User: The target is a DUF5329 domain-containing protein from Endozoicomonas: MKIFSLTFLLLINISVLNNAYAETPSSEIDHLIAYVARSNCDFIRNGSSHPSSEAVEHMQNKYKYFRKKIKTAEQFIEMSASKSTLSGKPYWIKCPDRKEVPSQAWLLEELSRYRQNK
The binder is a nanobody that starts as: EVQLQASGGGLVQAGGSLRLSCAASGSSFLVIDMAWYRQSPGKERELVAKSTNEGIIYADSVKGRFTISNDAAKNTVDLQMNSLKPEDTAVYYCNAEVFNDDSPSFRPRNVWGQGTQVTVSS

Predicted complex (target, then binder):
Amino acid sequence: MKIFSLTFLLLINISVLNNAYAETPSSEIDHLIAYVARSNCDFIRNGSSHPSSEAVEHMQNKYKYFRKKIKTAEQFIEMSASKSTLSGKPYWIKCPDRKEVPSQAWLLEELSRYRQNK
Amino acid sequence: EVQLQASGGGLVQAGGSLRLSCAASGSSFLVIDMAWYRQSPGKERELVAKSTNEGIIYADSVKGRFTISNDAAKNTVDLQMNSLKPEDTAVYYCNAEVFNDDSPSFRPRNVWGQGTQVTVSS
């Protein structure tokens, strides 16, 4: 009775921890911010180029502005990192030895990669 | 250019009430938060109340007596001041943290109103 109960509890705890870990949008948002910070890419807003440190700062300001509306990592990307709120113009990213791509697409790809490797 | 216009100050007897109002006007800006500060002669400017998208912050000395509210559509912030005390006498300043996400100068900056005198008599 005692040995059987202890083994059962350990197995249940492992399953619960894995499920709880999969439902953390804030960890996904933190990952995306860190991904931008570690990149050696230029971030382009309305024709002006910015280093990754300034891009992180900008994303964090927009995140604060939209905090009440953002519940998911996809919403974070759309509202904080994809386009100007004032003009609707899309943001772009230019990494070394690669063509410019929309920042939204670049971040969505990393979000997908992060979710597959968790 | 962003400007803050504040109103509603004046002279009131202790125990009375006043409502301060402030509006941010201009073009090409987003408001992150709005706040009320106050400054008495010879003292540093101090936070009274701040309205953010993450919550509301009050100075301990005004909790339960003052209420901050904002209207994001109008970029306005009000301060309802009840149960006023002589120590609430100060110049009250509206503040907004703003930025432009379409500009090369993307960083937020603080904009200040001119201030409005509140005087609470014995």
């Amino acid at each position: 009775m005692k040995i059987f109960s202890l083994t059962f509890l350990l197995l249940i705890n492992i399953s619960v921890l894995n499920n709880a870990y999969a439902e953390t949008p804030s960890s996904e948002i933190d990952h995306l911010i860190a991904y931008v910070a570690r990149s050696n890419c230029d971030f382009i807003r309305n024709g002006s180029s910015h280093p990754s440190s300034e891009a992180v700062e900008h994303m964090q300001n927009k995140y604060k502005y939209f905090r009440k509306k953002i519940k998911t990592a996809e919403q974070f990307i759309e509202m904080s990192a994809s386009k100007s709120t004032l003009s609707g113009k899309p943001y772009w990213i230019k990494c070394p030895d690669r063509k410019e791509v929309p920042s939204q697409a670049w971040l969505l790809e990393e979000l997908s990669r992060y979710r597959q490797n968790k | 250019e962003v400007q803050l216009q504040a109103s509603g100050g004046g002279l009131v007897q202790a125990g009375g009430s006043l409502r301060l109002s402030c509006a941010a006007s201009g073009s090409s800006f987003l408001v992150i938060d709005m706040a009320w500060y106050r400054q008495s002669p010879g003292k540093e400017r101090e936070l009274v109340a701040k309205s953010t998208n993450e919550g509301i912050i009050y100075a301990d000395s005004v909790k339960g007596r003052f209420t901050i509210s904002n209207d994001a559509a109008k970029n306005t912030v009000d301060l309802q001041m009840n149960s006023l005390k002589p120590e609430d006498t100060a110049v009250y300043y509206c503040n907004a943290e703003v930025f432009n996400d379409d500009s090369p100068s993307f960083r937020p900056r603080n904009v200040w109103g001119q201030g409005t005198q509140v005087t609470v008599s014995s």
Where do they meet?

Model: Numbering each chain sequentially, the site spans the target's helical stretch from Glu54 to Lys68, the loop from Lys83 to Ser87, and nearby residues such as Arg45. The binder's CDR1 and CDR2 sit around target Tyr65, while CDR3 reaches both helix and loop. All structures and binding effects here are computed estimates, untested by experiment.

User: I'm thinking about Ser28Asn with Ile32Pro in CDR1. Ser28 grazes target Leu86, and Ile32 rests against target Lys64. Worth it?

Model: Probably not; binding is predicted to fall. Asn28 stays peripheral, Pro32 moves onto target Tyr65, and binder Asn53 loses target Lys68. Proline may constrain the loop awkwardly.

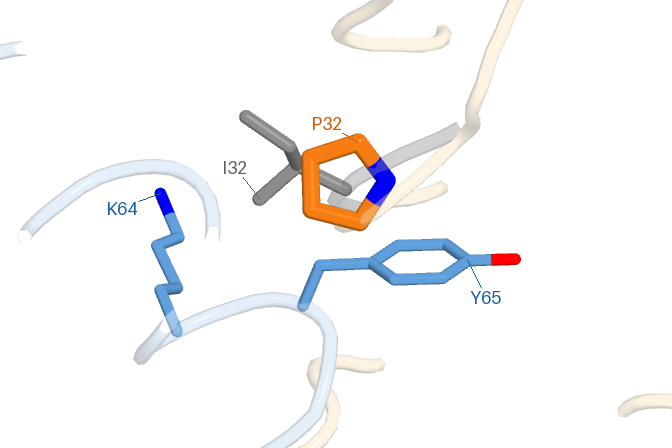
Ile32Pro near target Lys64 and Tyr65, with the old side chain gray, the new one orange and target residues blue. The close-ups each come from a single predicted structure, whose polar contacts are dashed; the discussion ignores those that don't recur across predictions.

User: True or false: with Val31Trp and Ile32Leu, the binder holds less well than the incumbent, still the starting design. Val31 only brushes target Tyr65.

Model: True, predicted binding is far weaker. Trp31 finds no steady partner, Leu32 hardly reaches target Tyr65, and the pose shifts, pulling binder Leu30 off target Tyr65 and Leu86. The added bulk may unsettle CDR1.

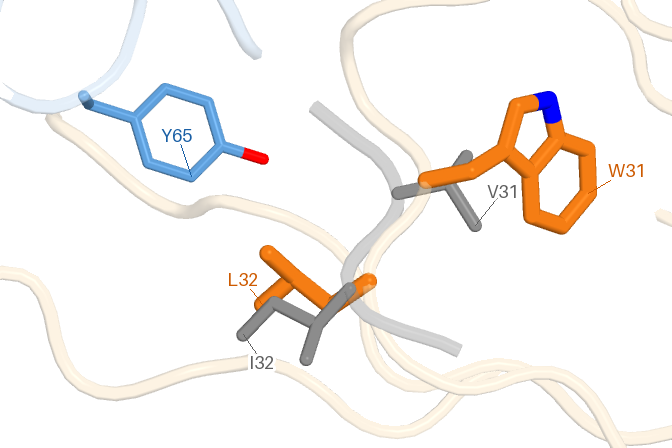
Val31Trp and Ile32Leu near target Tyr65, with the old binder overlaid on the new pose.

User: Would Leu30Phe with Phe99Val compromise the hold? Leu30 lies against target Tyr65, Thr85 and Leu86, and CDR3's Phe99 against target Lys62 and Tyr65.

Model: Yes, a large loss is predicted. Phe30 keeps the same partners, but Val99 has no lasting contact and the pose moves. Valine is probably too short to replace the ring.

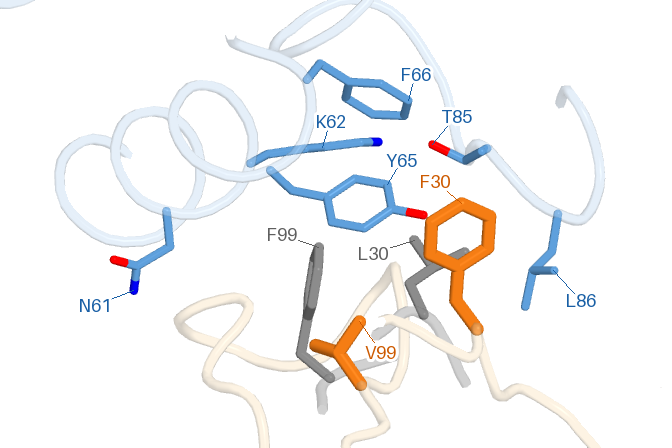
Leu30Phe and Phe99Val among target Lys62, Tyr65, Thr85 and Leu86.

User: Would Val31Trp with Ser103Phe outcompete the incumbent? Ser103, in CDR3, just skims target Arg45.

Model: No, it is predicted to lose badly. Phe103 makes a backbone hydrogen bond to target Arg45 and Trp31 remains marginal, while the binder's CDR2 loses packing on target Arg67 and Lys68. Neither ring appears to find a pocket.

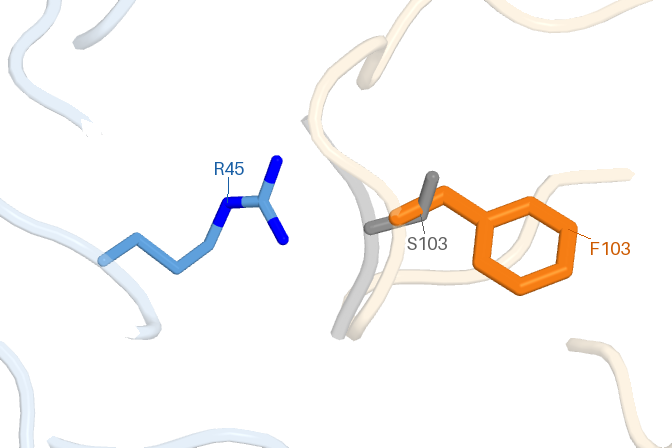
Ser103Phe beside target Arg45.

User: Is Phe29Ile with Asp102Glu worthwhile? Phe29 in CDR1 grazes target Leu86, and Asp102 in CDR3 hydrogen-bonds to target Ser84 and Ser87.

Model: Probably not; weaker binding is expected. Ile29 stays marginal. Glu102 keeps those bonds and adds target Asn46 and Leu86, though binder Asn100 loses Leu86. The contacts don't readily explain the decline.

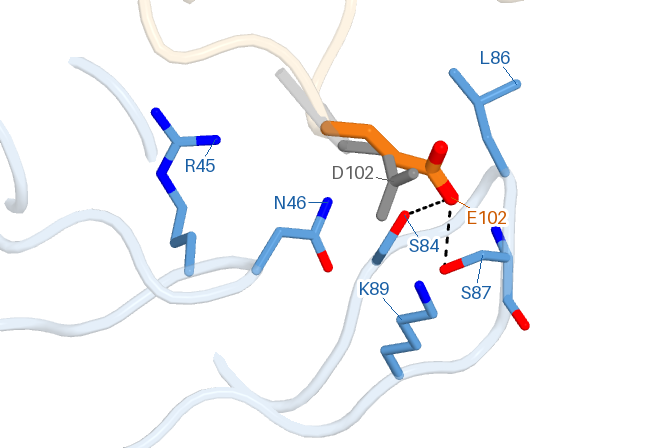
Asp102Glu among target Asn46, Ser84, Leu86 and Ser87.

User: True or false: Asn53Ser with Arg107Lys weakens binding. CDR2's Asn53 hydrogen-bonds to target Tyr65's backbone and touches Lys68; CDR3's Arg107 forms a salt bridge with target Glu57.

Model: False; predicted binding is about the same, so the incumbent stays. Lys107 preserves the charge and the bridge. Ser53 gives up the hydrogen bond but settles against target Lys64 and Arg67, which may compensate.

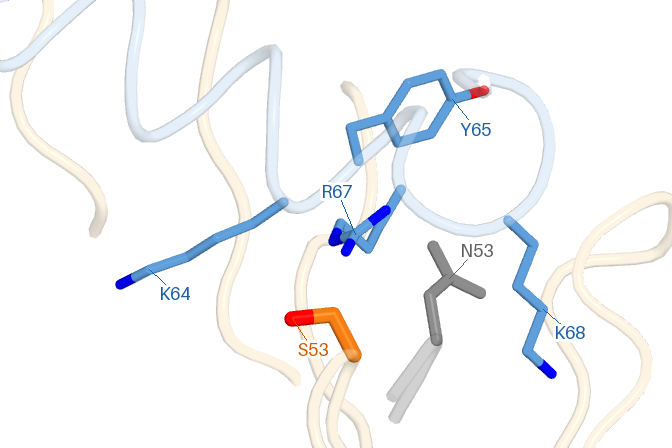
Asn53Ser near target Lys64, Tyr65, Arg67 and Lys68.

User: Would Ser28Met with Val31Met loosen the grip? The old residues lie at the fringe, by target Leu86 and Tyr65 respectively.

Model: Yes, the hold is predicted to weaken. Met28 now packs against target Leu86, while Met31 stays at the edge. That extra hydrophobic contact leaves the loss unexplained.

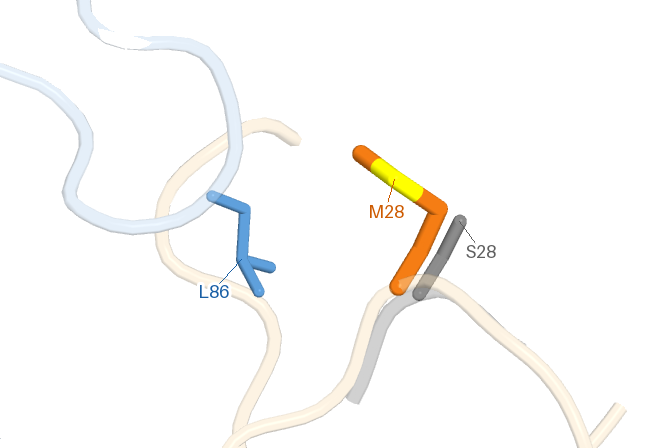
Ser28Met beside target Leu86.

User: Would Phe99Trp with Asp101Gln beat the incumbent? Phe99 leans on the target helix. Asp101 forms a salt bridge with target Lys62 and hydrogen-bonds to Ser84, Thr85, Leu86 and Tyr91.

Model: No, it is predicted to lose heavily, with no reliable pose from which to read contacts. Glutamine removes the charge and lengthens a closely coordinated side chain, though tryptophan could also crowd the helix.

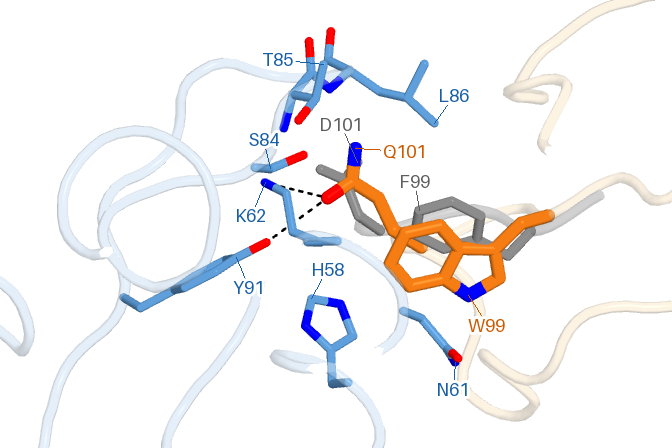
Phe99Trp and Asp101Gln near target Lys62, Ser84, Thr85 and Leu86.

User: What about Ser28Asn with Leu30Ile? Ser28 is peripheral, while Leu30 spans target Tyr65, Thr85 and Leu86. Worth it?

Model: Probably not; a steep drop is predicted. Asn28 still only grazes target Leu86, and Ile30 keeps the target loop but loses Tyr65. Branching nearer the backbone may stop it from spanning both.

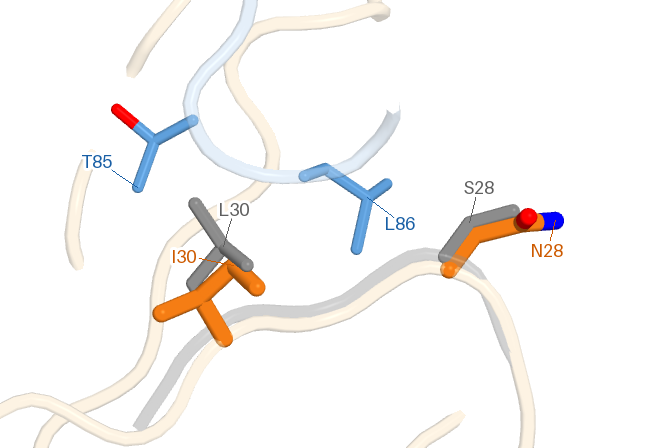
Ser28Asn and Leu30Ile near target Thr85 and Leu86, with the old binder overlaid on the new pose.

User: True or false: Asp101Asn with Arg107Thr binds less well. The old residues pair with target Lys62 and Glu57 respectively.

Model: True, much less well by prediction, and the model cannot place the binder confidently. Asparagine keeps aspartate's shape, which suggests charge matters, but both salt bridges are removed together.

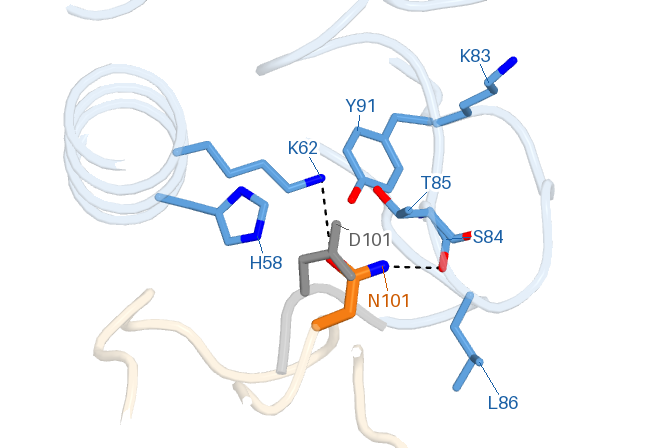
Asp101Asn near target Lys62, Ser84, Thr85 and Leu86.

User: Would Ile32Pro with Asp102Lys compromise the hold? Ile32 touches target Lys64, and Asp102 bonds to target Ser84 and Ser87.

Model: Very likely; the predicted loss is large and the pose uncertain. Pro32 still allowed a pose in the opening round, so suspicion falls on placing a positive charge by this lysine-rich surface.

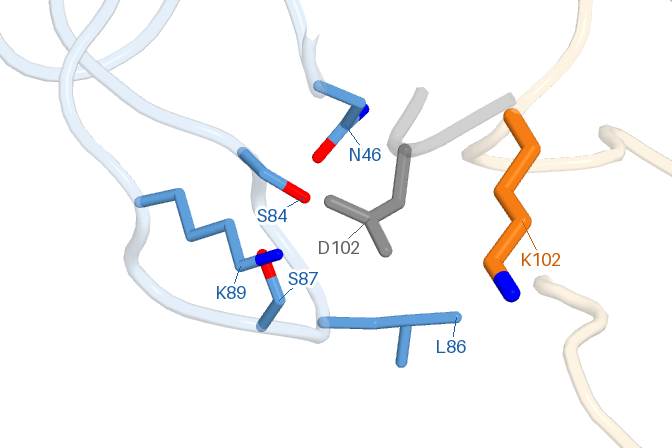
Asp102Lys near target Asn46, Ser84, Ser87 and Lys89.

User: Would Phe106Gln with Pro108Ile outcompete the incumbent? In CDR3, Phe106 lies on target Glu54, Glu57 and His58, and Pro108 on target Asn61.

Model: Yes, it is predicted to win, and becomes the incumbent. Both positions keep their partners, and Gln106 adds a backbone hydrogen bond to target Asn61. Binder Glu54 gains a salt bridge with target Arg67, while binder Arg107 loses its own. Glutamine may suit this polar patch, or removing proline may let the loop settle.

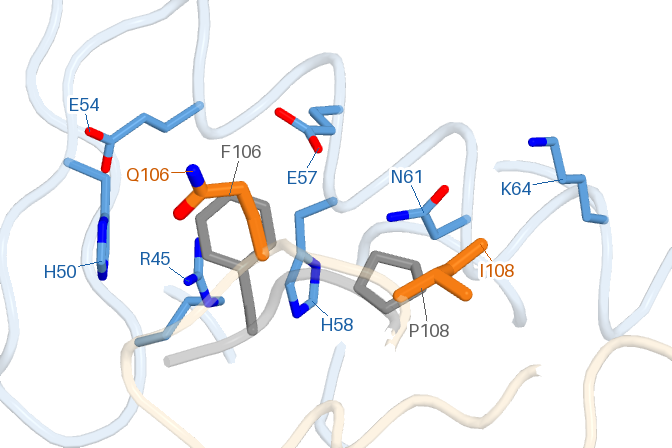
Phe106Gln and Pro108Ile along target Glu54, Glu57, His58 and Asn61.

User: On that design, is Asp102Val with Ile108Thr worth it? Asp102 now hydrogen-bonds to target Asn46, Ser84 and Ser87, and Ile108 touches target Asn61.

Model: Probably, yes. A gain is predicted, and both mutations carry forward. Val102 packs against target Asn46, Leu86 and Ser87, and Thr108 keeps Asn61. Binder Asp101 trades some hydrogen bonds for backbone bonds to target Asn46 and Ser84. A compact, neutral residue at 102 may be cheaper to bury than a charge.

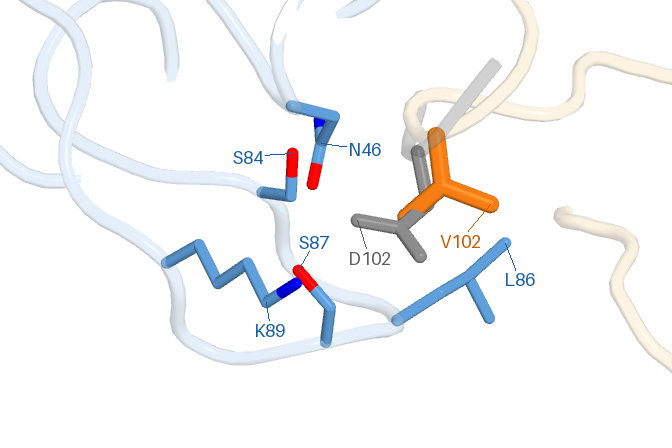
Asp102Val among target Asn46, Ser84, Leu86 and Ser87.

User: True or false: reverting with Val102Asp and Gln106Phe weakens binding. Val102 sits against the target's Leu86 loop, and Gln106 along its helix.

Model: True, predicted binding falls. Asp102 regains hydrogen bonds to target Ser84 and Ser87, but Phe106 lacks the bond to target Asn61, and binder Phe99 loses target His58. This supports Val102 and Gln106 as a pair without separating them.

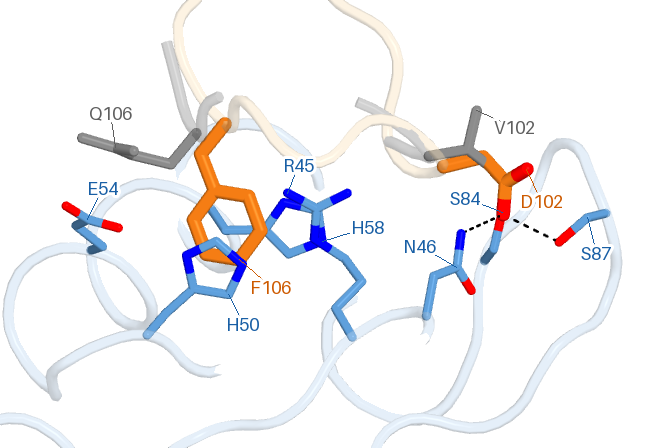
Val102Asp and Gln106Phe near target Glu54, His58, Ser84 and Ser87.

User: Would Asp101Thr with Val102Met compromise the hold? Asp101 still links target Lys62 to the Ser84 loop, and Val102 touches target Asn46, Leu86 and Ser87.

Model: Yes, severely in the prediction, with no dependable pose. Losing the carboxylate is again a plausible cause, although the longer methionine may contribute.

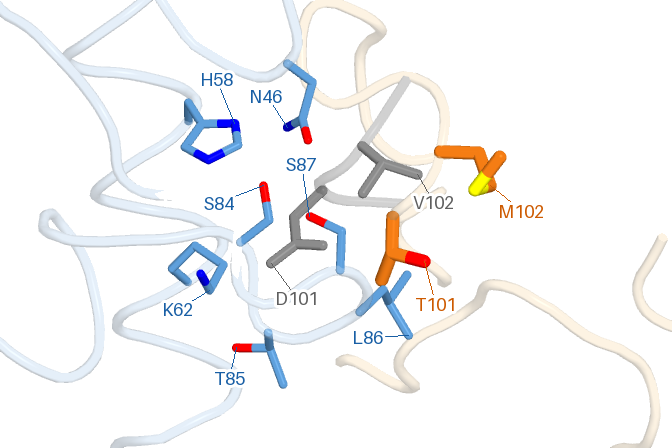
Asp101Thr and Val102Met near target Asn46, Lys62 and Ser84, with the variant overlaid on the earlier pose.

User: Would Ile32Leu with Ser103Asn beat the incumbent? Ile32 now touches target Lys64 and Tyr65, and Ser103 makes a backbone hydrogen bond to target Arg45.

Model: No, it is predicted to trail far behind. Leu32 adds target Asn61, but Asn103 has no steady contact, and binder Gln106 leaves target Glu54 and Glu57. The tip of CDR3 may be displaced.

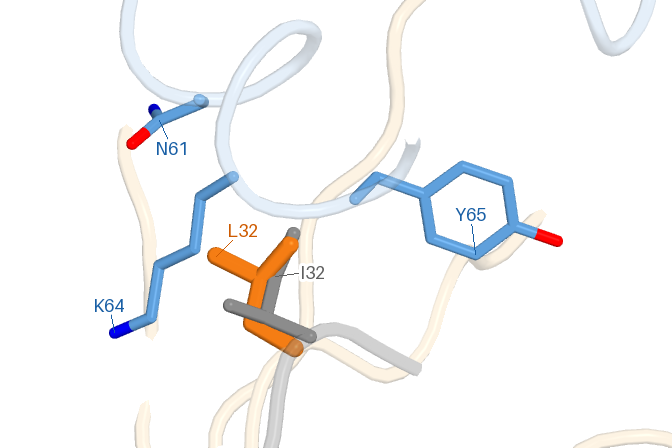
Ile32Leu beside target Asn61, Lys64 and Tyr65.

User: I'm considering Val31Ile with Asn53Ile. Val31 brushes target Tyr65; Asn53 hydrogen-bonds to the backbone of target Lys64 and Tyr65. Worth it?

Model: Probably not; binding is predicted to fall sharply. Ile31 stays marginal, Ile53 rests on target Tyr63, Lys64 and Arg67, and binder Glu54 loses its salt bridge. Serine was tolerated without Asn53's hydrogen bond, so hydrophobic bulk is a likelier problem than the missing bonds.

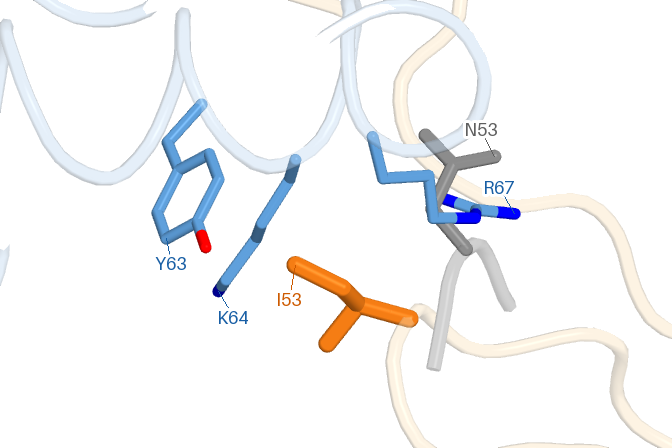
Asn53Ile near target Tyr63, Lys64 and Arg67, with the old binder overlaid on the new pose.

User: True or false: Ile32Val with Phe99Leu binds less well. Ile32 covers target Lys64 and Tyr65, and Phe99 now covers target His58, Asn61 and Lys62.

Model: True; the predicted loss is large, and no convincing pose emerges. Both side chains shrink, perhaps leaving too little surface against the helix.

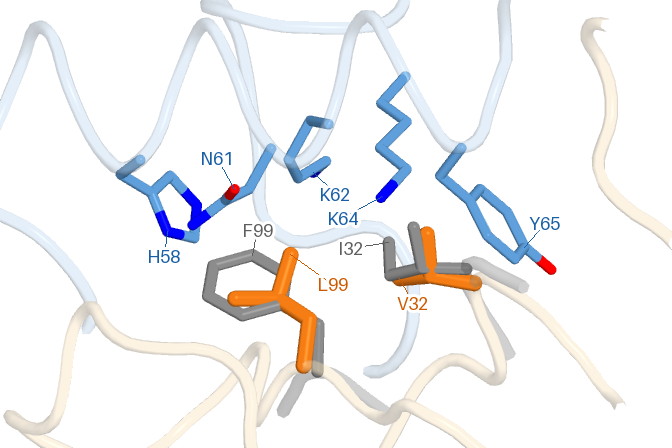
Ile32Val and Phe99Leu along target His58, Asn61, Lys62, Lys64 and Tyr65.

User: Which design comes out best?

Model: The one carrying Asp102Val, Phe106Gln and Pro108Thr. It has a confidently modelled interface and is predicted to bind far better than the start: EVQLQASGGGLVQAGGSLRLSCAASGSSFLVIDMAWYRQSPGKERELVAKSTNEGIIYADSVKGRFTISNDAAKNTVDLQMNSLKPEDTAVYYCNAEVFNDVSPSQRTRNVWGQGTQVTVSS

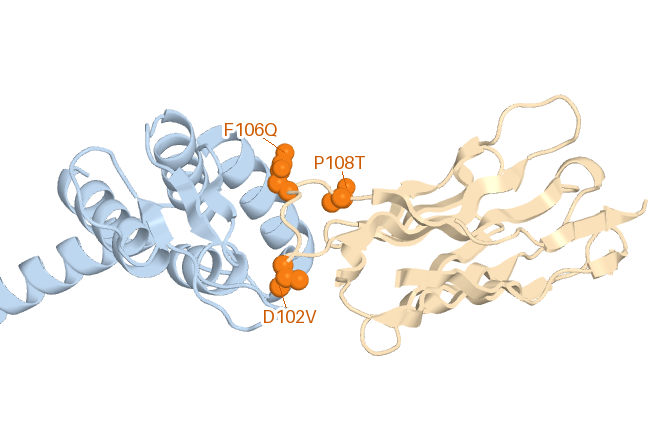
The whole final complex, with the target pale blue, the binder pale orange and the changed side chains as orange spheres.

User: So what does this target want from a binder?

Model: The predictions favor a small acidic residue, binder Asp101, linking target Lys62 to the Ser84 loop, with Phe99's ring against the helix. Every variant replacing either fares far worse. They also favor binder Leu30 spanning target Tyr65 and Leu86, Ile32 on target Lys64 and Tyr65, and a small polar residue at 53, next to the binder Glu54 that pairs with target Arg67.

In the rest of CDR3, they favor compact, neutral Val102 by target Leu86, small Ser103 by target Arg45, polar Gln106 along the helix, and Thr108 on target Asn61. They argue against neutralizing position 101, putting lysine at 102 or isoleucine at 53, and adding bulk at fringe positions 28, 31 and 103. Because the mutations come in pairs, each preference for a single position remains an inference.